# Shaping an antibody interface on a HicB-like antitoxin

The target is a HicB-like antitoxin domain protein from the unclassified Parcubacteria group. The site spans an acidic loop, a short strand and a neighboring helix, and the binder is an antibody Fv. Every structure and effect here comes from computer prediction, with no experiment to confirm it.

Target sequence: MTRNIKVNKKIKMEVETLYGTFQVILEPEPDMGGYMVTVPKRPDVISWGKTQAHARRMAKEAIECSVEGEMLITFEKEGIVTIKKQRLSLA

Starting Fv: VH: EVKLEESGGGLVQPGGSMKLSCAASGFTFSDAFMNWVRQSPEKGLEWVAEIRNKAYNYAIYYAESVKERFTILRDDSKSSVYLQMNSLRAEDTGIYYCSRRLKFLRFLLTHHLDVWGAGTTVTVSS VL: DIQMTQSPTSLSASVGETVTITCRTSENLTYFLTWYQQKQGKSPQVLVYNNLILADGVPSRFSGSGSGTQYSLKINSLQPEDFGTYYCQHYYDKTYTFGGGTKLEIK

Modelled complex:
């Protein structure tokens, strides 16, 4: 007996980062293959991975880049640091 | 410096043919997805075609308005992309831009056209 | 096909004003809306991608927002160099679709 069931393709998981644990959502990426990754608490972070494991690693890096970028910009605005034309544009 | 330079535009009669070229420099061309986008006063910006890289089997996608009349081609050894346009119509008149698509920027998935050439003008007129 | 409706079609504003340009989509779409600026005689340049992320070198007076079927580009404190034409662009399922453009002119 073979059963074809339309399965929910969204996969929720947690990703541990240097700045805390984040819930992420994986969905199949219809264009590029693999999985698209979104982060509900950080809507600027949309990542991708070929496999679920790769997607988790990419999401960790993207979240950390986003947090670090935000912190550096805040510190510069408060006069705590001076960002010396490094390529700190996007997380 | 990332650069894209189009050439090959000009005046052509309806029903005629023309081949546009785009030379790329300053990045690893063989990794990029390449696009043609055209612009006219009546329609604004209009996507024409995309050709993907080797990892995606050089897959090709066309706007419906140009399908079966236009052919996008790439030559990785020359860092170049081309647009062969056949059966040209007045509505194909416009500035044709070559553009690059980034798949990733700092671990983020992206789908925007980040670098554009200056464009080459195609005029289809009797 | 996805329809992209950009409004207003044209807009006159003074230096120092704040303006908002809107892009509506015919379907509830994903995270990949891009805003381009095109100055007269030049090719388009990316301002905002993935709905809300500023491209490198874009001033913080620009901001993107929205989700689902409605997206906005906001320009605070207009500068002389901001006048030109703005396009939204959506990517979905191997297809790029541009809005009709918004011409921003000095008043």
């Amino acid at each position: 007996m073979t059963r074809n069931i339309k399965v929910n393709k969204k996969i929720k998981m947690e990703v541990e980062t240097l700045y805390g644990t984040f819930q992420v959502i994986l969905e199949p990426e219809p264009d590029m293959g693999g999985y698209m990754v979104t982060v509900p608490k950080r809507p600027d972070v949309i990542s991708w991975g070929k496999t679920q494991a790769h997607a988790r690693r990419m999401a960790k890096e993207a979240i950390e880049c986003s947090v670090e970028g935000e912190m550096l910009i805040t510190f510069e605005k408060e006069g705590i640091v001076t960002i010396k034309k490094q390529r700190l544009s996007l997380a | 410096e990332v650069k894209l330079e189009e050439s090959g535009g000009g005046l052509v009669q309806p029903g005629g043919s023309m081949k546009l070229s785009c030379a790329a420099s300053g990045f690893t061309f063989s990794d990029a997805f390449m696009n043609w986008v055209r612009q006219s006063p009546e329609k604004g910006l209009e996507w024409v075609a995309e050709i993907r890289n080797k990892a995606y089997n050089y897959a090709i996608y066309y706007a419906e308005s140009v399908k079966e009349r236009f052919t996008i081609l790439r030559d990785d050894s020359k860092s170049s992309v081309y647009l062969q346009m056949n059966s040209l119509r007045a509505e194909d008149t416009g500035i044709y831009y070559c553009s690059r698509r980034l798949k990733f920027l700092r671990f983020l998935l992206t789908h925007h056209l980040d670098v554009w050439g200056a464009g080459t003008t195609v005029t289809v007129s009797s | 096909d996805i329809q992209m409706t950009q409004s207003p079609t044209s807009l006159s504003a003074s230096v120092g004003e704040t303006v908002t340009i809107t892009c509506r989509t015919s379907e509830n779409l994903t995270y990949f809306l891009t805003w381009y600026q095109q100055k007269q005689g030049k090719s388009p340049q990316v301002l905002v991608y993935n709905n809300l992320i500023l491209a490198d070198g874009v001033p913080s007076r620009f901001s993107g927002s929205g989700s689902g079927t409605q997206y906005s580009l906001k320009i605070n404190s207009l500068q002389p160099e901001d006048f030109g034409t703005y396009y939204c662009q959506h990517y979905y399922d191997k297809t790029y679709t541009f809005g009709g453009g918004t011409k921003l002119e000095i008043k």

Residues are numbered sequentially along each chain. At the start, CDR-H3 lies against target I46, S47 and W48 and reaches the helix at target M58, while CDR-H2 and CDR-L3 meet target D31. Each mutant is built on and compared with the working design, the best so far.

## CDR-H3 on the strand and helix

VH L108M+L109H makes predicted binding weaker, and the working design stays. VH L108 had rested on target V45, while VH L109 touched target M36, S47 and W48 and formed a backbone hydrogen bond with target I46. The mutant cannot be placed reliably, so its contacts are unknown. A polar histidine may suit this largely nonpolar patch poorly, but either swap could be responsible.

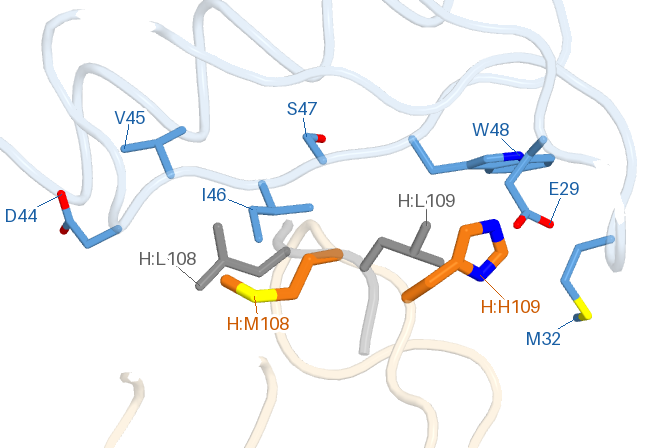
VH L108M+L109H near target V45, I46, S47 and W48, with old side chains gray, new ones orange and target residues blue. The close-ups each come from a single predicted structure, whose polar contacts are dashed; the text counts only contacts that most of the models share.

VH K103P is flagged as a possible affinity gain and is carried forward. The lysine lay against target M32 and W48, whereas proline touches only M32. VH F104 shifts from target M58 to M32, and VH L109 loses its side-chain contacts with target S47 and W48. The contacts alone do not explain the gain; proline may stiffen the loop while removing a charge from nonpolar surroundings.

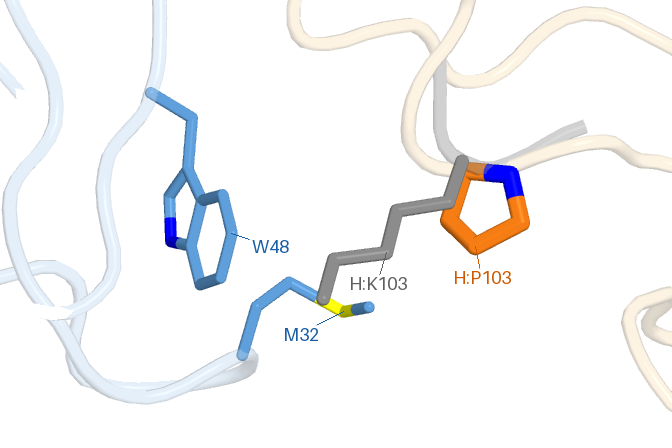
VH K103P with target M32 and W48.

VH F107V seems to diminish predicted affinity sharply and is dropped. The phenylalanine covered target M58, E61, A62 and C65 on the helix. Valine keeps the backbone hydrogen bond to target S47 but reaches only E61 and A62 there. A new salt bridge from VH R106 to target E61 evidently does not compensate.

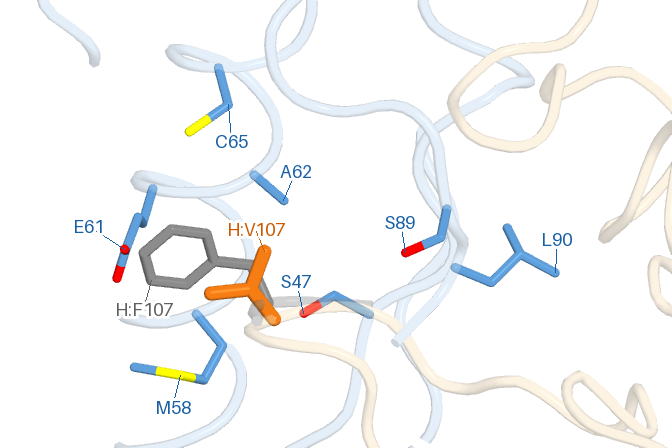
VH F107V with target S47, M58, E61, A62 and C65.

In this binder, VH F104L boosts modelled binding, and the working design takes it up. The ring sat between target M32 and W48; leucine instead spans W48 and M58. VH L109 gains contact with target I46 and W48, and VH R52 adds a hydrogen bond to the backbone of target D31, though VH F33 leaves target M32. The smaller hydrophobic side chain probably lets its neighbors settle more closely.

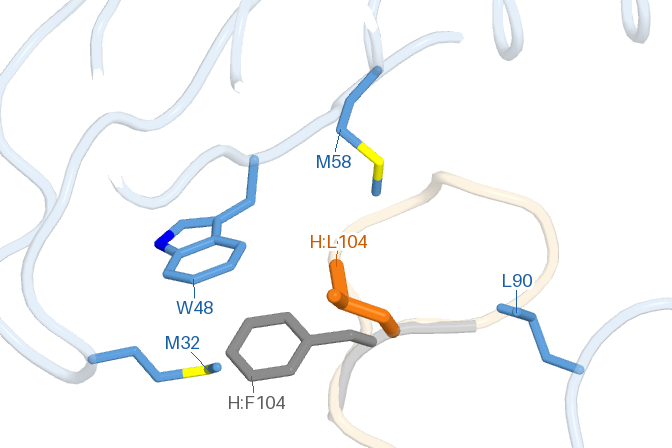
VH F104L with target M32, W48 and M58.

With VH Y56F+F107G, the binder likely ranks above the working design, and both swaps are kept. Without its hydroxyl, VH 56 gives up a hydrogen bond to the backbone of target M32 but now lies against both M32 and W48. Glycine at VH 107 leaves the helix yet preserves the backbone bond to target S47. Meanwhile VH R106 reaches target C65 and VH L108 reaches target A62.

Valine fared badly at VH 107, so smallness alone is no explanation. Glycine may allow a backbone shape that branched valine resists, although neither swap is tested alone.

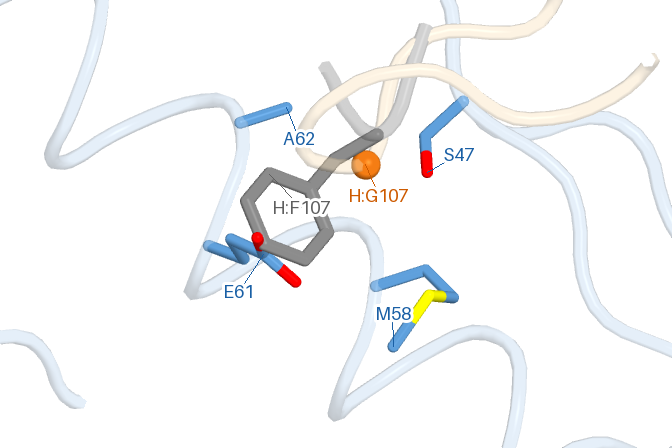
VH F107G with target S47, M58, E61 and A62.

Adding VH L104A+VL D56N should make binding much weaker, so the pair is discarded. Alanine only grazes target W48 and no longer reaches M58, and VH R106 loses target C65. VL 56 merely brushes the target's tail, around L88 and S89, before and after. Lost hydrophobic contact at VH 104 is the likelier cause, though the pairing leaves that open.

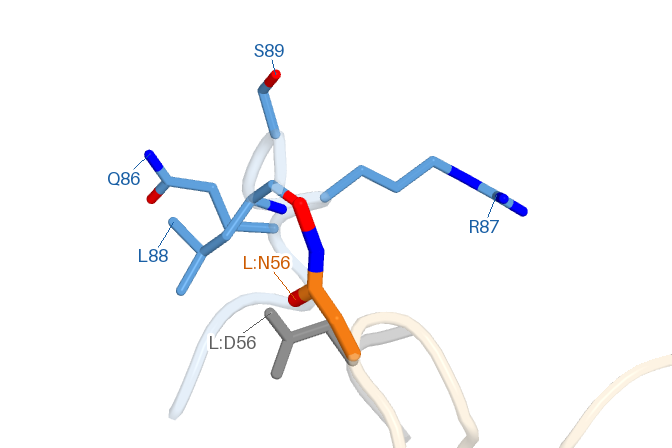
VL D56N with target Q86, R87, L88 and S89.

## CDR-H2 and the light-chain loops

VH F56K makes predicted binding far weaker and is not kept. The phenylalanine lay on target M32 and W48. Lysine retains M32 and forms a salt bridge and a backbone hydrogen bond with target D31, but W48 is lost and the Fv docks differently. An attractive charge pair apparently cannot replace the ring's nonpolar contact.

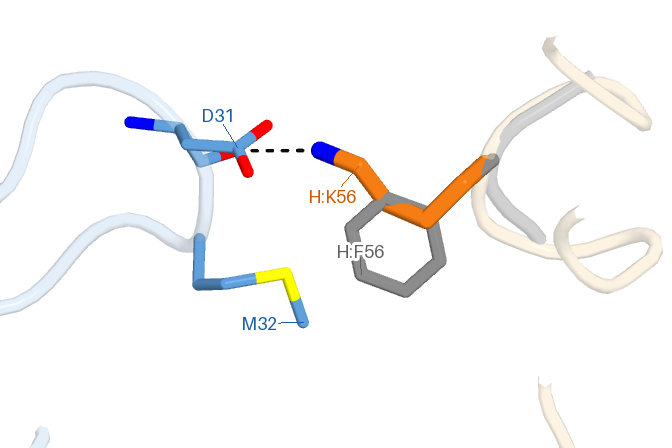
VH F56K with target D31 and M32, the old binder laid onto the new pose.

VH R52K+VL Y91E raises a flag for a possible large affinity loss and is set aside. Both original residues hydrogen-bonded to target D31, and the arginine also formed a salt bridge with it. Neither replacement holds a steady contact, and the pose shifts. Lysine lacks arginine's broad hydrogen-bonding head, and glutamate may be repelled by D31, so both could contribute.

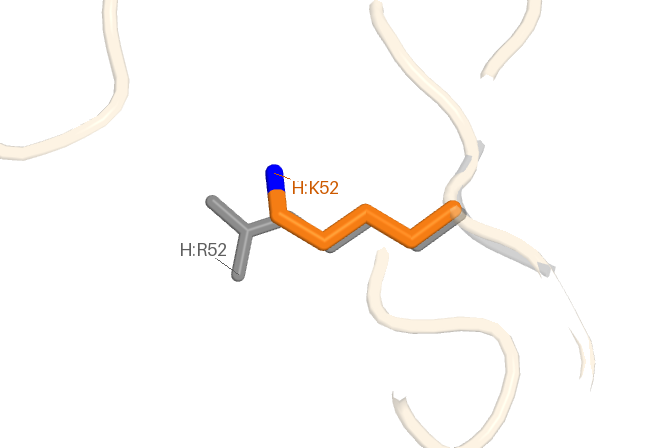
VH R52K, the old binder laid onto the new pose, with no target residue close enough to draw.

VH A55E+VL N51T seems to leave predicted affinity intact, and the working design is unchanged. Neither position had a lasting target contact. The glutamate now forms a salt bridge with target K50, while the threonine still makes none. A salt bridge at the rim may barely repay the cost of displacing water.

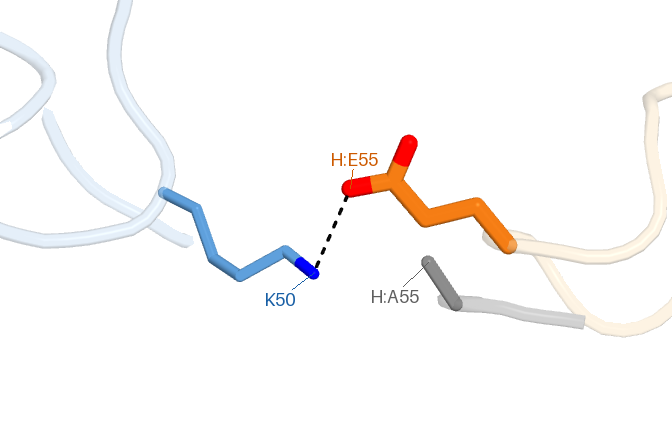
VH A55E with target K50.

In this binder, VH R52H+VL I53T greatly reduces modelled binding and is dropped. Histidine only skims target D31, losing arginine's salt bridge and hydrogen bond, and VL K94 loses its own bridge to D31. VL 53 stays marginal, near target D44. Both mutants that replace VH R52 fare badly, which suggests that arginine matters, although each carries a second swap.

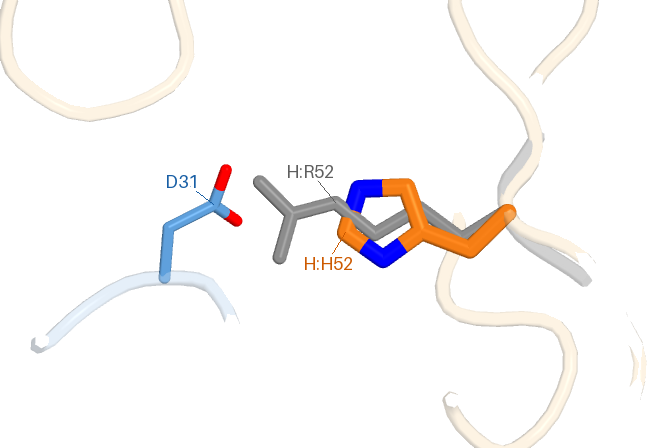
VH R52H with target D31, the old binder laid onto the new pose.

With VH F56V+R101W, the binder likely falls far below the working design, which stays. Valine loses the ring's contacts with target M32 and W48, and tryptophan loses the arginine's faint touch on M32. The pose shifts, and VH L109 also leaves M32. Valine is plausibly too short for this patch, but the bulky tryptophan may share the blame.

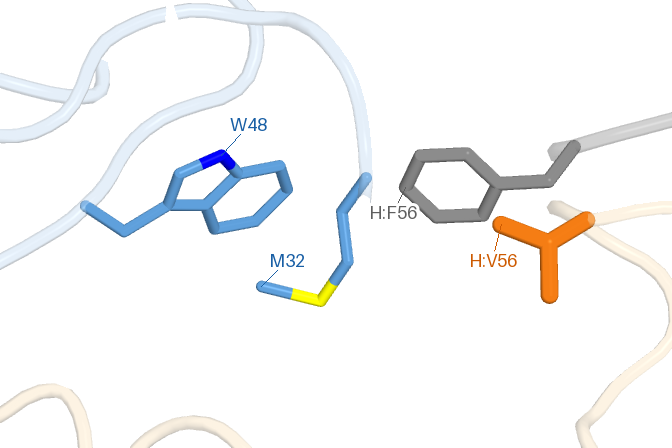
VH F56V with target M32 and W48.

## CDR-H3 and CDR-L2 around the strand

Adding VH L104F+L109P should weaken binding greatly, so neither swap is kept. The restored phenylalanine again trades target M58 for M32. Proline at VH 109 still touches target M32, M36 and W48, but the backbone hydrogen bond with target I46 disappears and the pose shifts. Proline has no amide hydrogen to donate, which may break the pairing with the strand. Phenylalanine was already the poorer choice at VH 104, so both probably cost something.

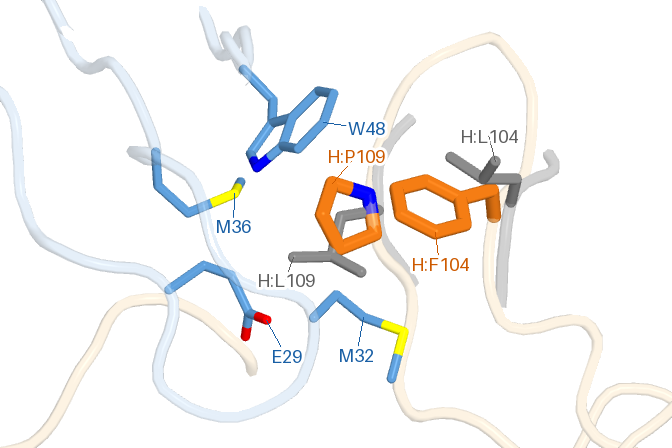
VH L104F+L109P with target E29, M32, M36 and W48, the old binder laid onto the new pose.

VL L52N+D56Q makes predicted binding stronger and enters the working design. The leucine pressed against the charged target D44; asparagine hydrogen-bonds to it, a more natural match. Glutamine at VL 56 gives up the aspartate's slight contact with the target's tail. As the pose shifts, VH R106 forms a salt bridge with target E68, VL F32 meets target D44 and VL L54 meets target I73.

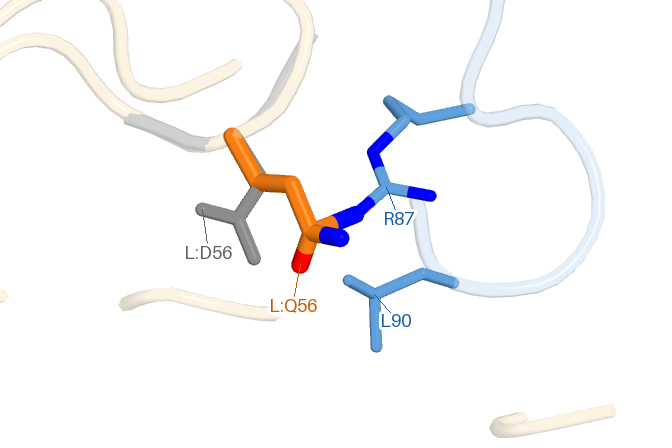
VL D56Q with target R87 and L90, the old binder laid onto the new pose.

VH L104K is flagged as a possible large affinity loss and is discarded. Where leucine spanned target W48 and M58, lysine hardly reaches W48, and the Fv takes a different pose. This hydrophobic spot probably accommodates a charge poorly.

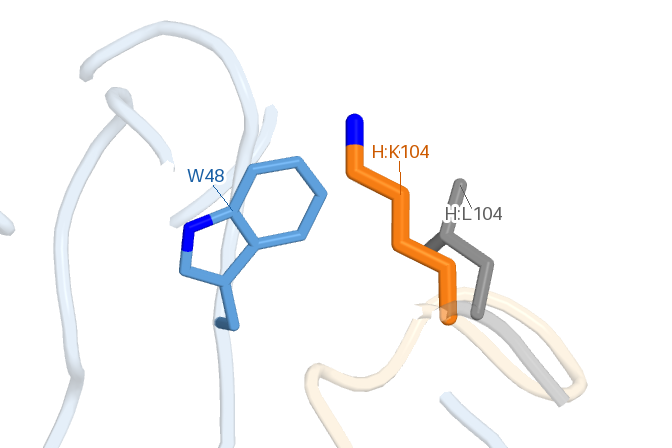
VH L104K with target W48, the old binder laid onto the new pose.

VL Q56D seems to leave predicted affinity about the same, so glutamine stays. The restored aspartate brushes target K85, R87 and L88, where glutamine had no steady partner. The bridge from VH R106 to target E68 vanishes at no evident cost. This reversal suggests that VL L52N supplied most of the pair's earlier gain.

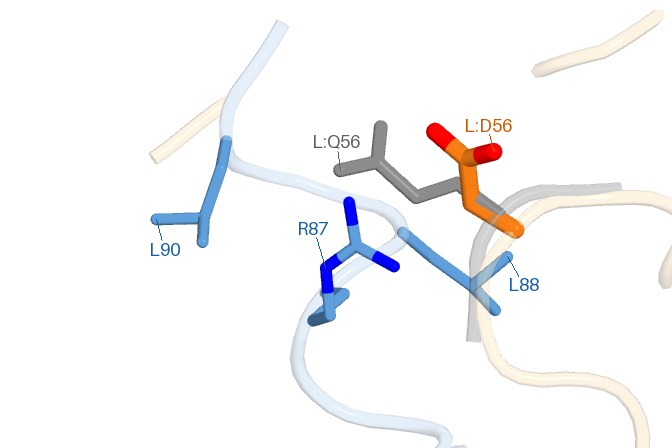
VL Q56D with target R87, L88 and L90.

In this binder, VH L104E strongly reduces modelled binding and is not kept. Glutamate still touches target W48 but loses M58. The pose shifts, VH F56 leaves target W48, and VH R52 loses its hydrogen bond to the backbone of target D31. Since both charges fare badly here, the position appears to need a nonpolar side chain.

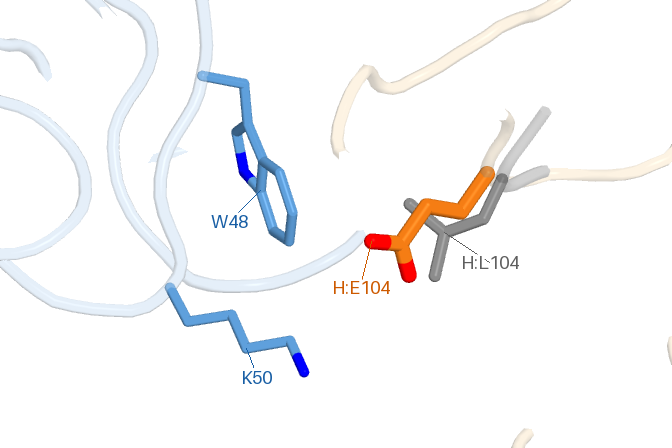
VH L104E with target W48 and K50, the old binder laid onto the new pose.

## The interface as a whole

The best design carries VH Y56F+K103P+F104L+F107G and VL L52N+D56Q. Its interface is modelled with confidence, and it is predicted to bind far better than the starting Fv.

Final Fv: VH: EVKLEESGGGLVQPGGSMKLSCAASGFTFSDAFMNWVRQSPEKGLEWVAEIRNKAFNYAIYYAESVKERFTILRDDSKSSVYLQMNSLRAEDTGIYYCSRRLPLLRGLLTHHLDVWGAGTTVTVSS VL: DIQMTQSPTSLSASVGETVTITCRTSENLTYFLTWYQQKQGKSPQVLVYNNNILAQGVPSRFSGSGSGTQYSLKINSLQPEDFGTYYCQHYYDKTYTFGGGTKLEIK

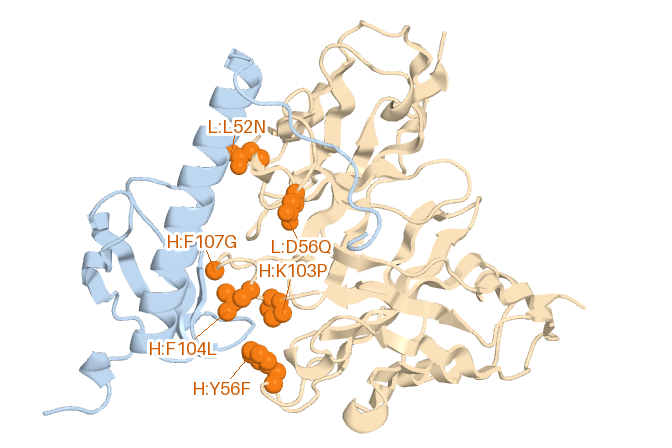
The final complex, with the target pale blue, the binder pale orange and side chains that differ from the start as orange spheres.

The predictions favor nonpolar cover over target M32, W48 and M58: phenylalanine at VH 56, proline at VH 103 and leucine at VH 104. Along the strand, they favor backbone hydrogen bonds from VH G107 and L109 to target S47 and I46, with the glycine supported only alongside VH F56. The target's aspartates appear to want polar partners: VH R52, VL Y91 and VL K94 for D31, and VL N52 for D44.

The predictions argue against charge at VH 104, lysine at VH 56 and valine at VH 107. Less directly, through paired swaps, they also disfavor shortening VH 56 or 104 and replacing VH R52 or L109. Peripheral salt bridges appear to add little, and none makes up for lost contact at the hydrophobic center.